Nanobody mutations against a DUF6966 protein

The target is a DUF6966 domain-containing protein from Gammaproteobacteria.

Target sequence: MELNEAIQSFNKLLSKHGVKGMKLSDVRTASSARTVLSKFGGMGSINDIYICTANGHNIKPEQEAAANAELHELLECIYQHCKDRSK

Starting nanobody and first reference, numbered sequentially rather than by an antibody scheme: ELQLVESGGGLVQAGGSLTVSCAASGDIAFVTGMGWSRQAPGKERELVAEIKSPAGIKYADTVKGRFTISRDNAKNTLYLQMNSLKPEDTAMYYCAALLFGRGRYYEHWGQGTQVTVSG

Co-folded model of the target and the binder:
């Protein structure tokens, strides 16, 4: 999956489930890649998003496993591509 | 690599309270959840509490109402406040992180901190 395709899918997934406060812009430079990488800061950062009804998201409990697997697959893709471009 | 370092264990009398801590450092970028498990001698390791930030909290039935899991995001530190302790809470308490990588979830564990409840 291409980096900016993964970013668009990530934004769509969060929007679909009402996850607010996080949206990524397309990456076209090493500088913008480093900006995205800086959002992977540990607890409370982009990698710490979990889509569930307990967090106030538009999702049913039976959908949570699949949605979060998709989320984390997209985040892994975004992280690795940005890490490669920031070198 | 991810590092999880537990602390705060010790000896406490039944009915007492204790807080254990877990400091996370290193490769924390893929941590998607954290929790506490415990293992008493001769027993299987059991989940005590987990937190999938910010409000995705789950407790084992045996500790509900007595234990509270929390986090300090600025310090990358996980806490377990244990109140109304009983001798059956005696166990090694392990911090665990849930990570995602290469299309699957996996866990990383700390070394544990011993909690012993007497009386």
């Amino acid at each position: 999956m291409e980096l900016n395709e993964a970013i668009q899918s990530f934004n769509k997934l969060l929007s679909k489930h009402g996850v607010k406060g996080m949206k990524l812009s397309d990456v076209r430079t090493a500088s913008s890649a480093r900006t995205v990488l800086s959002k992977f800061g540990g607890m409370g950062s982009i990698n710490d998003i979990y889509i569930c009804t307990a967090n106030g998201h538009n999702i049913k409990p039976e959908q949570e496993a699949a949605a979060n697997a998709e989320l984390h697959e997209l985040l892994e893709c975004i992280y690795q591509h940005c890490k490669d471009r920031s070198k | 690599e991810l590092q999880l370092v537990e602390s705060g264990g010790g000896l406490v009398q039944a009915g007492g309270s204790l807080t254990v801590s877990c400091a996370a450092s290193g490769d924390i970028a893929f941590v998607t959840g954290m929790g506490w498990s415990r293992q008493a001698p001769g027993k299987e390791r059991e989940l005590v509490a987990e937190i999938k930030s910010p409000a995705g909290i789950k407790y084992a039935d045996t500790v509900k109402g007595r234990f509270t899991i929390s986090r300090d995001n600025a310090k990358n530190t996980l806490y377990l406040q244990m109140n109304s302790l009983k001798p059956e809470d005696t166990a090694m308490y392990y911090c665990a992180a849930l990570l995602f990588g290469r299309g699957r979830y996996y866990e990383h564990w700390g070394q544990g901190t011993q909690v012993t409840v007497s009386g």

All structures and outcomes here are computed, not measured.

1. Problem: In the binder's CDR3, F100 rests against target H72 and E73, and R102 makes a backbone hydrogen bond to target E76. Compare F100Y/R102N with the reference: which is predicted to bind more tightly? Solution: Neither; they look equivalent, and the reference stays. Y100 keeps the packing and adds a hydrogen bond to target E73, while N102 keeps the backbone bond. Losses elsewhere, including binder V31's bond to target N47, may offset the gain.

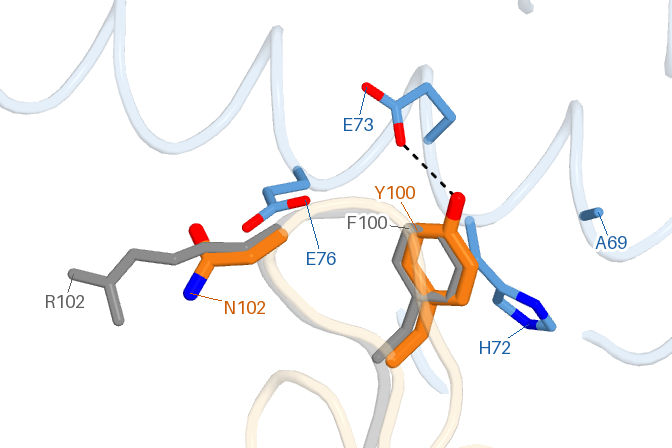
F100Y/R102N near target A69, H72, E73 and E76, with old side chains gray, new ones orange and target residues blue. Dashes in these pictures mark polar contacts in a single prediction; the text goes by what most predictions agree on, which may be fewer bonds.

2. Problem: In CDR1, I28 lies against target G42 and makes a backbone hydrogen bond to target N47, while F100 meets target H72 and E73. Were the binder to carry I28Y/F100I, how would it fare? Solution: Likely worse than the reference. The candidate has no reliable modelled pose, so contacts cannot explain the decline.

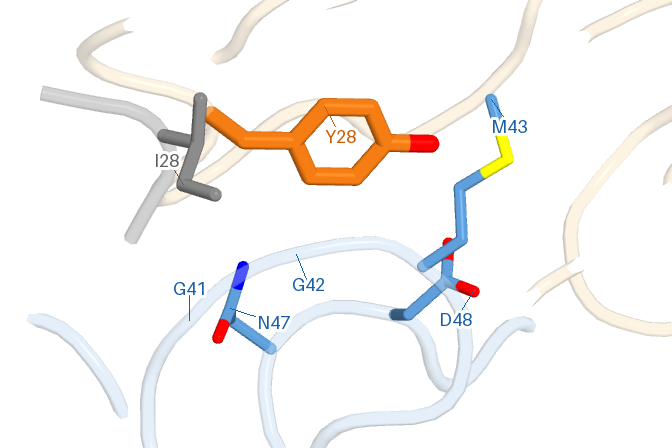
I28Y beside target G41, G42, M43, N47 and D48.

3. Problem: Binder I28 sits against target G42, and G101 in CDR3 only grazes target E76. Does I28L/G101R make a better binder? Solution: Yes, a far better one in the prediction, and it becomes the reference. L28 keeps the same contacts, and R101 forms a salt bridge with target E76. Pairing opposite charges plausibly outweighs a few contacts lost elsewhere, although the leucine may also contribute.

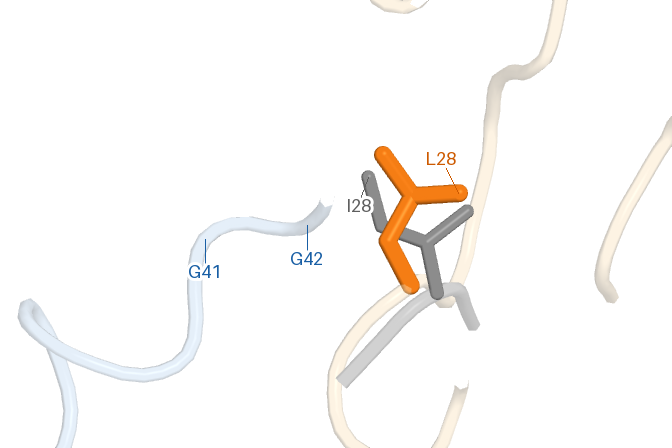
I28L beside target G41 and G42.

4. Problem: F30 in CDR1 lies against target E76 and Y79, and A55 in CDR2 makes a backbone hydrogen bond to target N55. Briefly, what does F30W/A55F do to predicted binding? Solution: It impairs it greatly. W30 keeps both contacts, and F55 keeps its bond while adding packing against target N55. The larger rings may fit poorly, but the contacts show no clear cause.

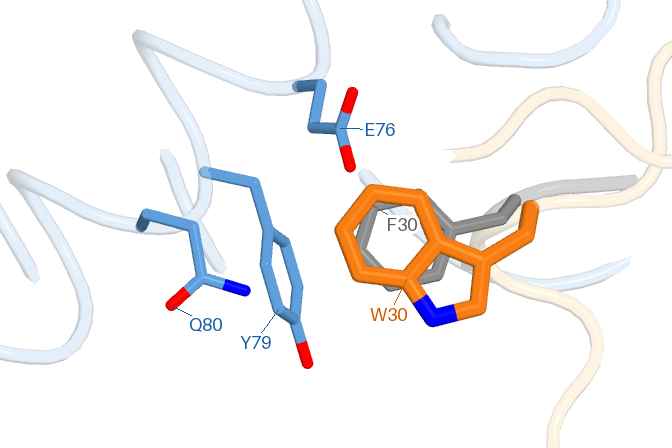
F30W with target E76, Y79 and Q80.

5. Problem: P54 in CDR2 brushes target N55, and binder R102 has its backbone bond to target E76. Is the interaction likely to be reinforced by P54Q/R102T? Solution: Yes, likely reinforced, and both mutations carry forward. Q54 and T102 contact the target much as their predecessors do. Binder A55 gains packing against target A54, and binder G103 a backbone bond to target E76, although binder F30's packing and R101's salt bridge with that glutamate are lost. The benefit may come from how the loops settle.

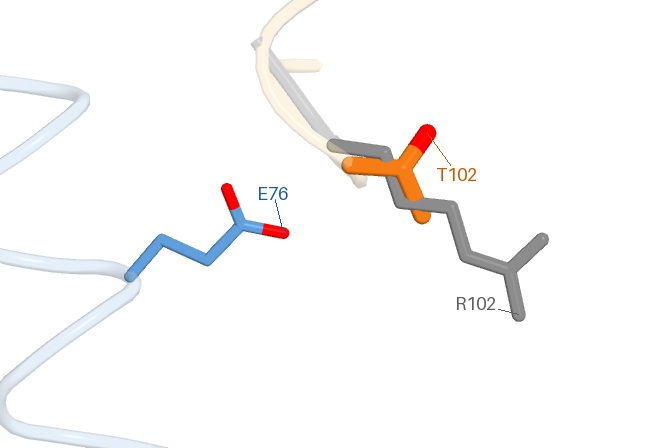
R102T beside target E76.

6. Problem: S53 in CDR2 lightly touches target D48, Y50 and N55, while Y105 in CDR3 packs against target H72 and hydrogen bonds to it. Compare S53N/Y105F with the reference: which is predicted to bind more tightly? Solution: The reference does, by a wide margin. The candidate cannot be placed with confidence. Phenylalanine lacks tyrosine's hydroxyl and asparagine needs more room than serine, so either mutation could be responsible.

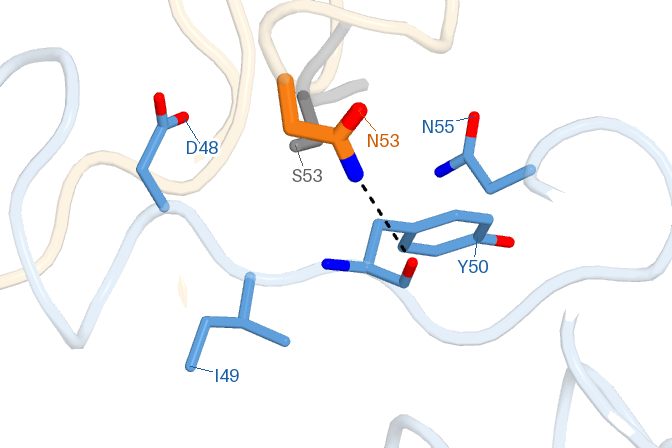
S53N among target D48, I49, Y50 and N55.

7. Problem: Binder R101 now only skims target E76, and Y105 leans on and bonds to target H72. Were the binder to carry R101H/Y105K, how would it fare? Solution: Likely worse than the reference. H101 remains marginal, and K105 finds no stable partner. Binder T32 and S53 gain hydrogen bonds, but CDR3 loses packing against target E73 and two backbone bonds to target E76. A flexible lysine may fail to brace the loop as the ring does.

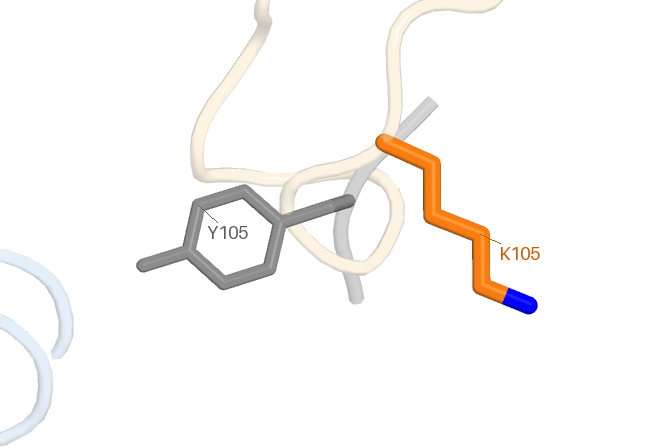
Y105K, with the old binder laid onto the new pose and no target residue drawn.

8. Problem: Binder S53 grazes target D48, Y50 and N55, and binder Y105 engages target H72. Does S53T/Y105W make a better binder? Solution: No, it is predicted to be far worse. T53 bonds to the target backbone at D48 and Y50 and touches target I49. W105 packs against target N68 and H72 but lacks the hydrogen bond to the histidine. That loss, or strain from the added bulk, may outweigh the new contacts.

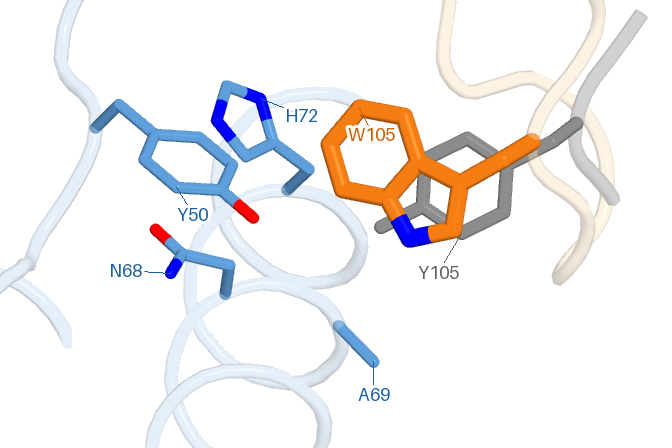
Y105W with target Y50, N68, A69 and H72.

9. Problem: K52 in CDR2 lies along target Y50 and makes a backbone bond to target N55, while binder Y105 holds target H72. Briefly, what does K52D/Y105S do to predicted binding? Solution: It impairs it severely. No dependable pose emerges. Both replacements are short and polar, so they probably cannot cover the target's rings as the lysine chain and tyrosine do.

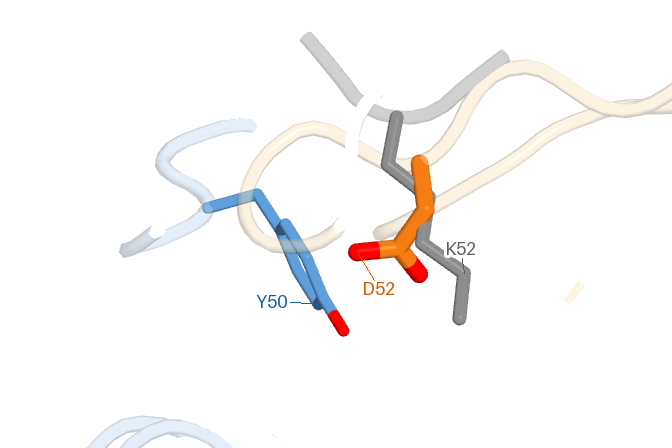
K52D beside target Y50, with the candidate laid onto the earlier design's pose.

10. Problem: Binder L28 contacts target G42 and N47, and binder F100 covers target H72 and E73. Is the interaction likely to be reinforced by L28S/F100R? Solution: No, likely undermined, and badly. The modelled pose is uncertain. Giving up two hydrophobic side chains plausibly costs more than arginine can recover from the nearby target glutamates.

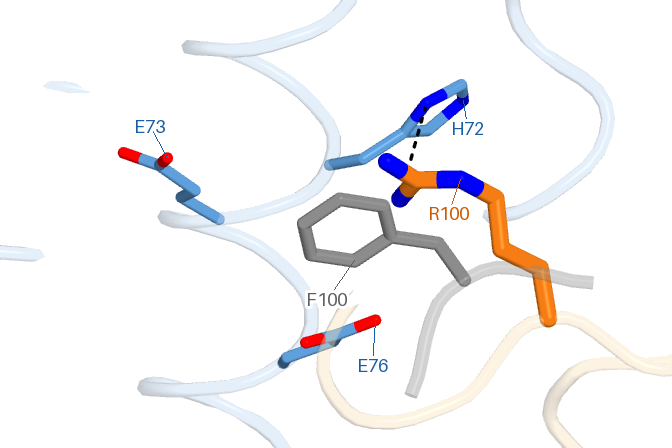
F100R near target H72, E73 and E76.

11. Problem: Binder L28 rests on target G42 and bonds to target N47, and G103 in CDR3 has a backbone bond to target E76. Compare L28I/G103A with the reference: which is predicted to bind more tightly? Solution: The reference does, by far. With no trustworthy pose, the cost of returning to isoleucine cannot be separated from that of adding a methyl group in CDR3.

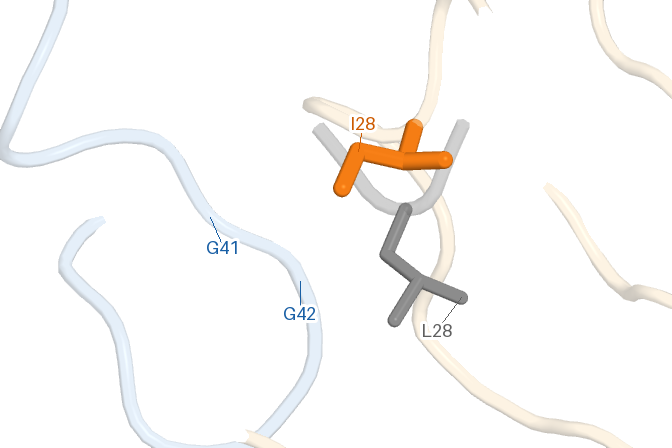
L28I beside target G41 and G42.

12. Problem: G56 in CDR2 and G103 in CDR3 make backbone bonds to target N55 and E76, respectively. Were the binder to carry G56Y/G103R, how would it fare? Solution: Likely worse than the reference. Y56 keeps its bond and adds packing against target Y50 and C52, but R103 makes no lasting contact. Binder T102 also loses target E76, and binder F100 trades target E73 for N47. A displaced CDR3 may cost more than CDR2 gains.

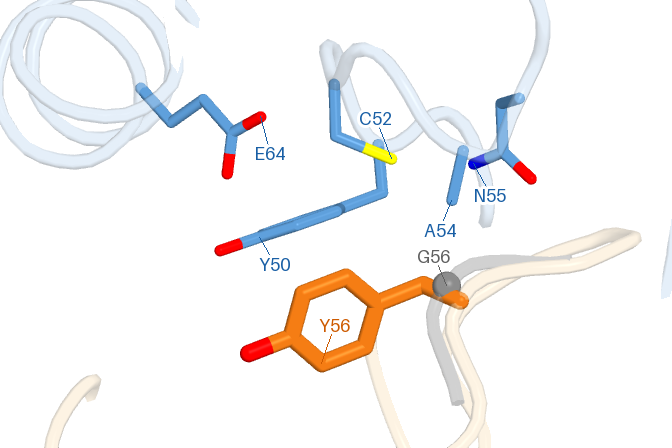
G56Y among target Y50, C52, A54, N55 and E64.

13. Problem: In CDR1, L28 meets target G42 and N47, and A29 tucks against target Y79. Does L28V/A29V make a better binder? Solution: No, the prediction is far worse. V28 loses steady contact, and V29 scarcely reaches target G42. Binder V31 loses its bond to target N47, and binder M34 its packing against target M43. Two adjacent side chains that branch close to the backbone may distort this loop.

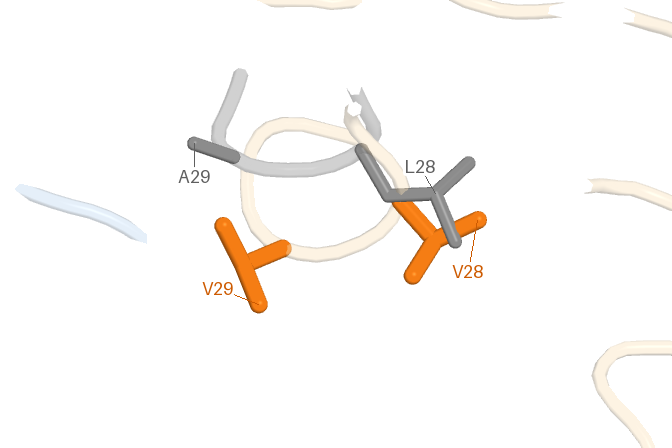
L28V/A29V, with the old binder laid onto the new pose and no target residue drawn.

14. Problem: Binder A29 touches target Y79, and V31, also in CDR1, makes a backbone bond to target N47. Briefly, what does A29Q/V31L do to predicted binding? Solution: It has no clear effect, so the reference stays. Q29 and L31 preserve those contacts. Position 29 apparently has room for a longer, flexible chain, and a backbone bond need not depend on a particular side chain.

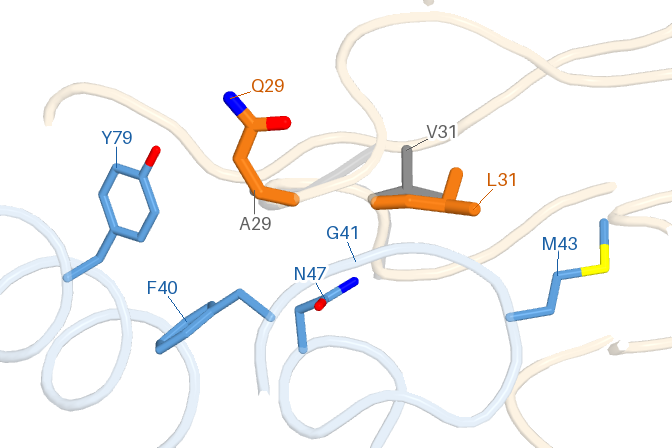
A29Q/V31L with target F40, G41, M43, N47 and Y79.

15. Problem: Binder S53 brushes target D48, Y50 and N55, while E107 in CDR3 has no consistent target contact. Is the interaction likely to be reinforced by S53G/E107Y? Solution: Yes, likely reinforced, and this candidate becomes the reference. Neither new residue adds a direct contact. Binder Q54 gains a backbone bond to target N55, while binder A55 stops packing against that residue. Glycine may let CDR2 settle more comfortably, or removing a negative charge may help near an acidic target helix.

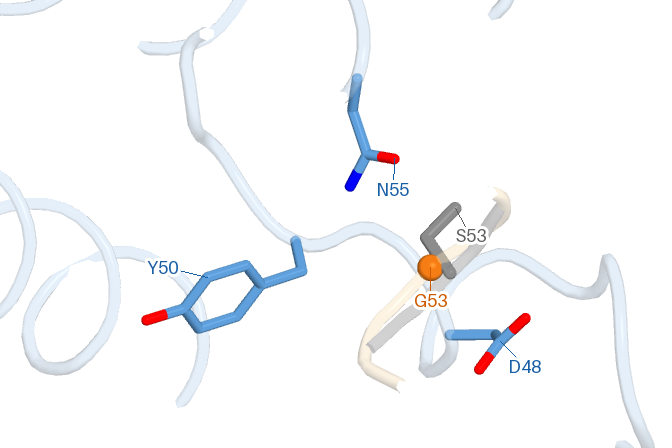
S53G near target D48, Y50 and N55.

16. Problem: Binder G56 has a backbone bond to target N55, and in this reference binder R101 again forms a salt bridge with target E76. Compare G56S/R101H with the reference: which is predicted to bind more tightly? Solution: The reference does. S56 keeps the backbone bond, but H101 offers target E76 only a hydrogen bond, and binder A55 loses target A54. Replacing arginine with a shorter, mostly neutral histidine is a likely cost, though serine may share the blame.

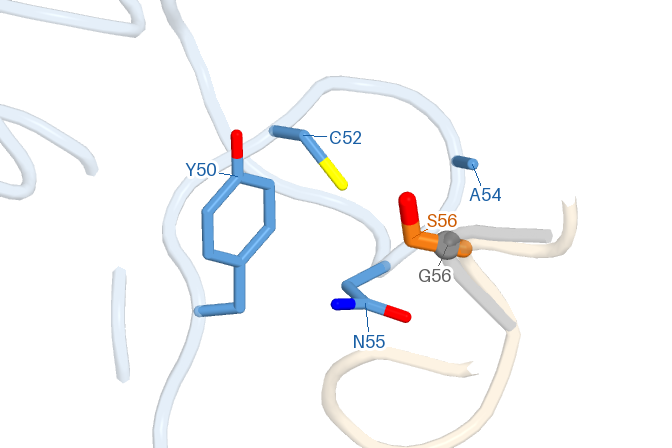
G56S with target Y50, C52, A54 and N55.

17. Problem: In CDR1, V31 has its backbone bond to target N47, and T32 sits against target H72. Were the binder to carry V31I/T32V, how would it fare? Solution: Likely on par with the reference, which is retained. Both contacts persist. Valine resembles threonine in shape, suggesting that the hydroxyl at position 32 matters little.

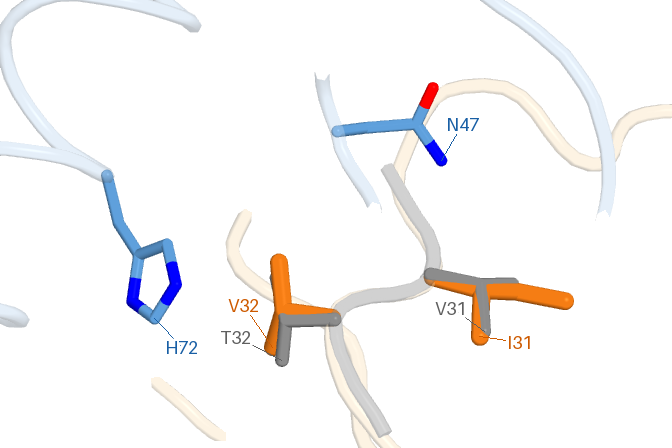
V31I/T32V beside target N47 and H72.

18. Problem: Binder L28 now covers target G41 and G42 and bonds to target N47, while binder G103 just grazes target E76. Does L28V/G103S make a better binder? Solution: No, it is predicted to be about the same, and the reference stands. V28 keeps leucine's contacts, and S103 adds a hydrogen bond to target E73 and a backbone bond to target E76. Valine can apparently fit at 28, which casts suspicion on A29V or the valine pair in candidate 13, although the references differ.

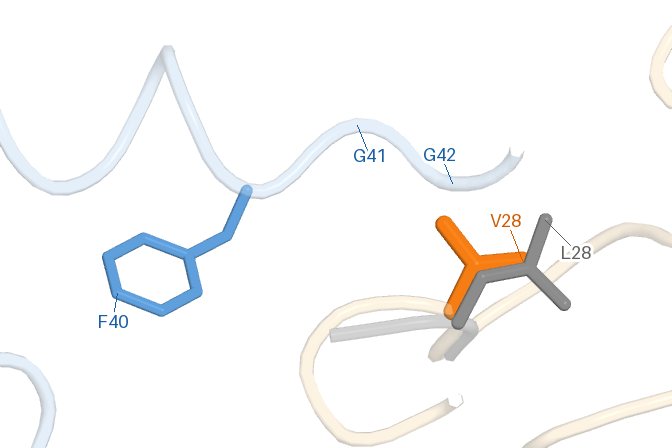
L28V beside target F40, G41 and G42.

19. Problem: Binder G53 makes only glancing contact with target D48, Y50 and N55, and binder Y105 packs against and bonds to target H72. Briefly, what does G53R/Y105W do to predicted binding? Solution: It impairs it greatly. R53 bonds to the target backbone at G44, S45 and D48, but binder Q54 loses its bond to target N55. As in candidate 8, W105 lies against target N68 and H72 without the hydrogen bond. Both candidates also enlarge residue 53, so crowding there remains an alternative explanation.

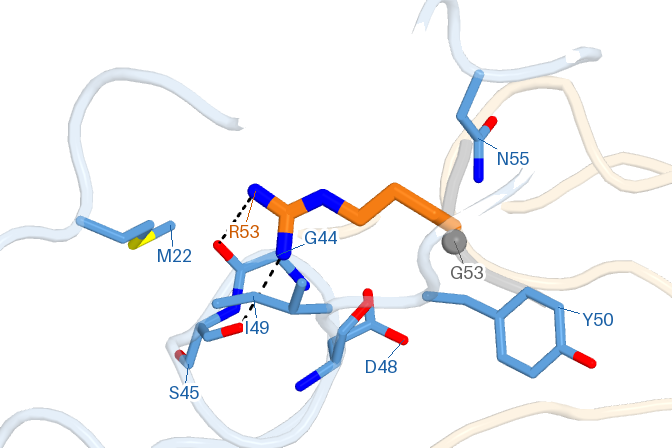
G53R among target G44, S45, D48, Y50 and N55.

The best design overall is candidate 15, which carries I28L/S53G/P54Q/G101R/R102T/E107Y and is predicted to bind far better than the start.

Final sequence: ELQLVESGGGLVQAGGSLTVSCAASGDLAFVTGMGWSRQAPGKERELVAEIKGQAGIKYADTVKGRFTISRDNAKNTLYLQMNSLKPEDTAMYYCAALLFRTGRYYYHWGQGTQVTVSG

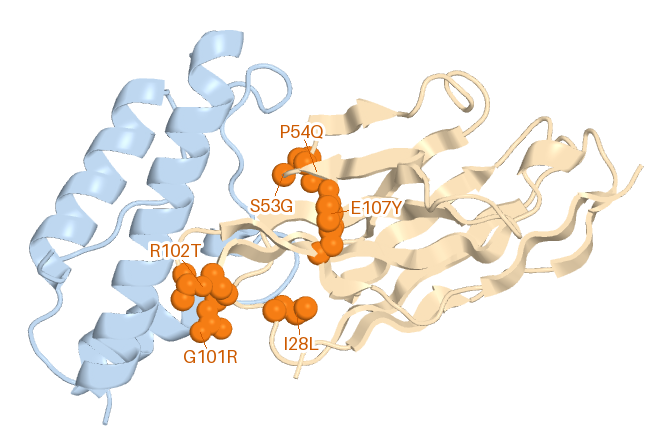
The whole final complex, with the target pale blue, the binder pale orange and side chains that differ from the start as orange spheres.

Along the target helix bearing H72, E73, E76 and Y79, the predictions favor aromatic packing and a complementary charge. Binder F30 and F100 supply rings, R101 pairs with target E76, and Y105 both packs against and hydrogen bonds to target H72. Every candidate that replaces Y105 fares worse, although each carries a second mutation.

Elsewhere, the predictions favor an aliphatic residue such as leucine at binder position 28, over target G41 and G42, and the long chain of binder K52 against target Y50. Binder M34 and framework R71 and N73 pack around target M43, and R71 pairs with target D48, though none of these is varied. Backbone bonds from CDR1 to target N47 and from CDR2 to target N55 suggest that loop shape matters, with glycine or serine preferred at binder position 53. Binder positions 31 and 32 accept conservative changes.

The predictions argue against enlarging binder residue 53, placing valines at both 28 and 29, adding bulk at 30 and 55 together, or giving up the ring at 100. Extra contacts alone do not ensure better predicted binding, especially when they displace existing ones.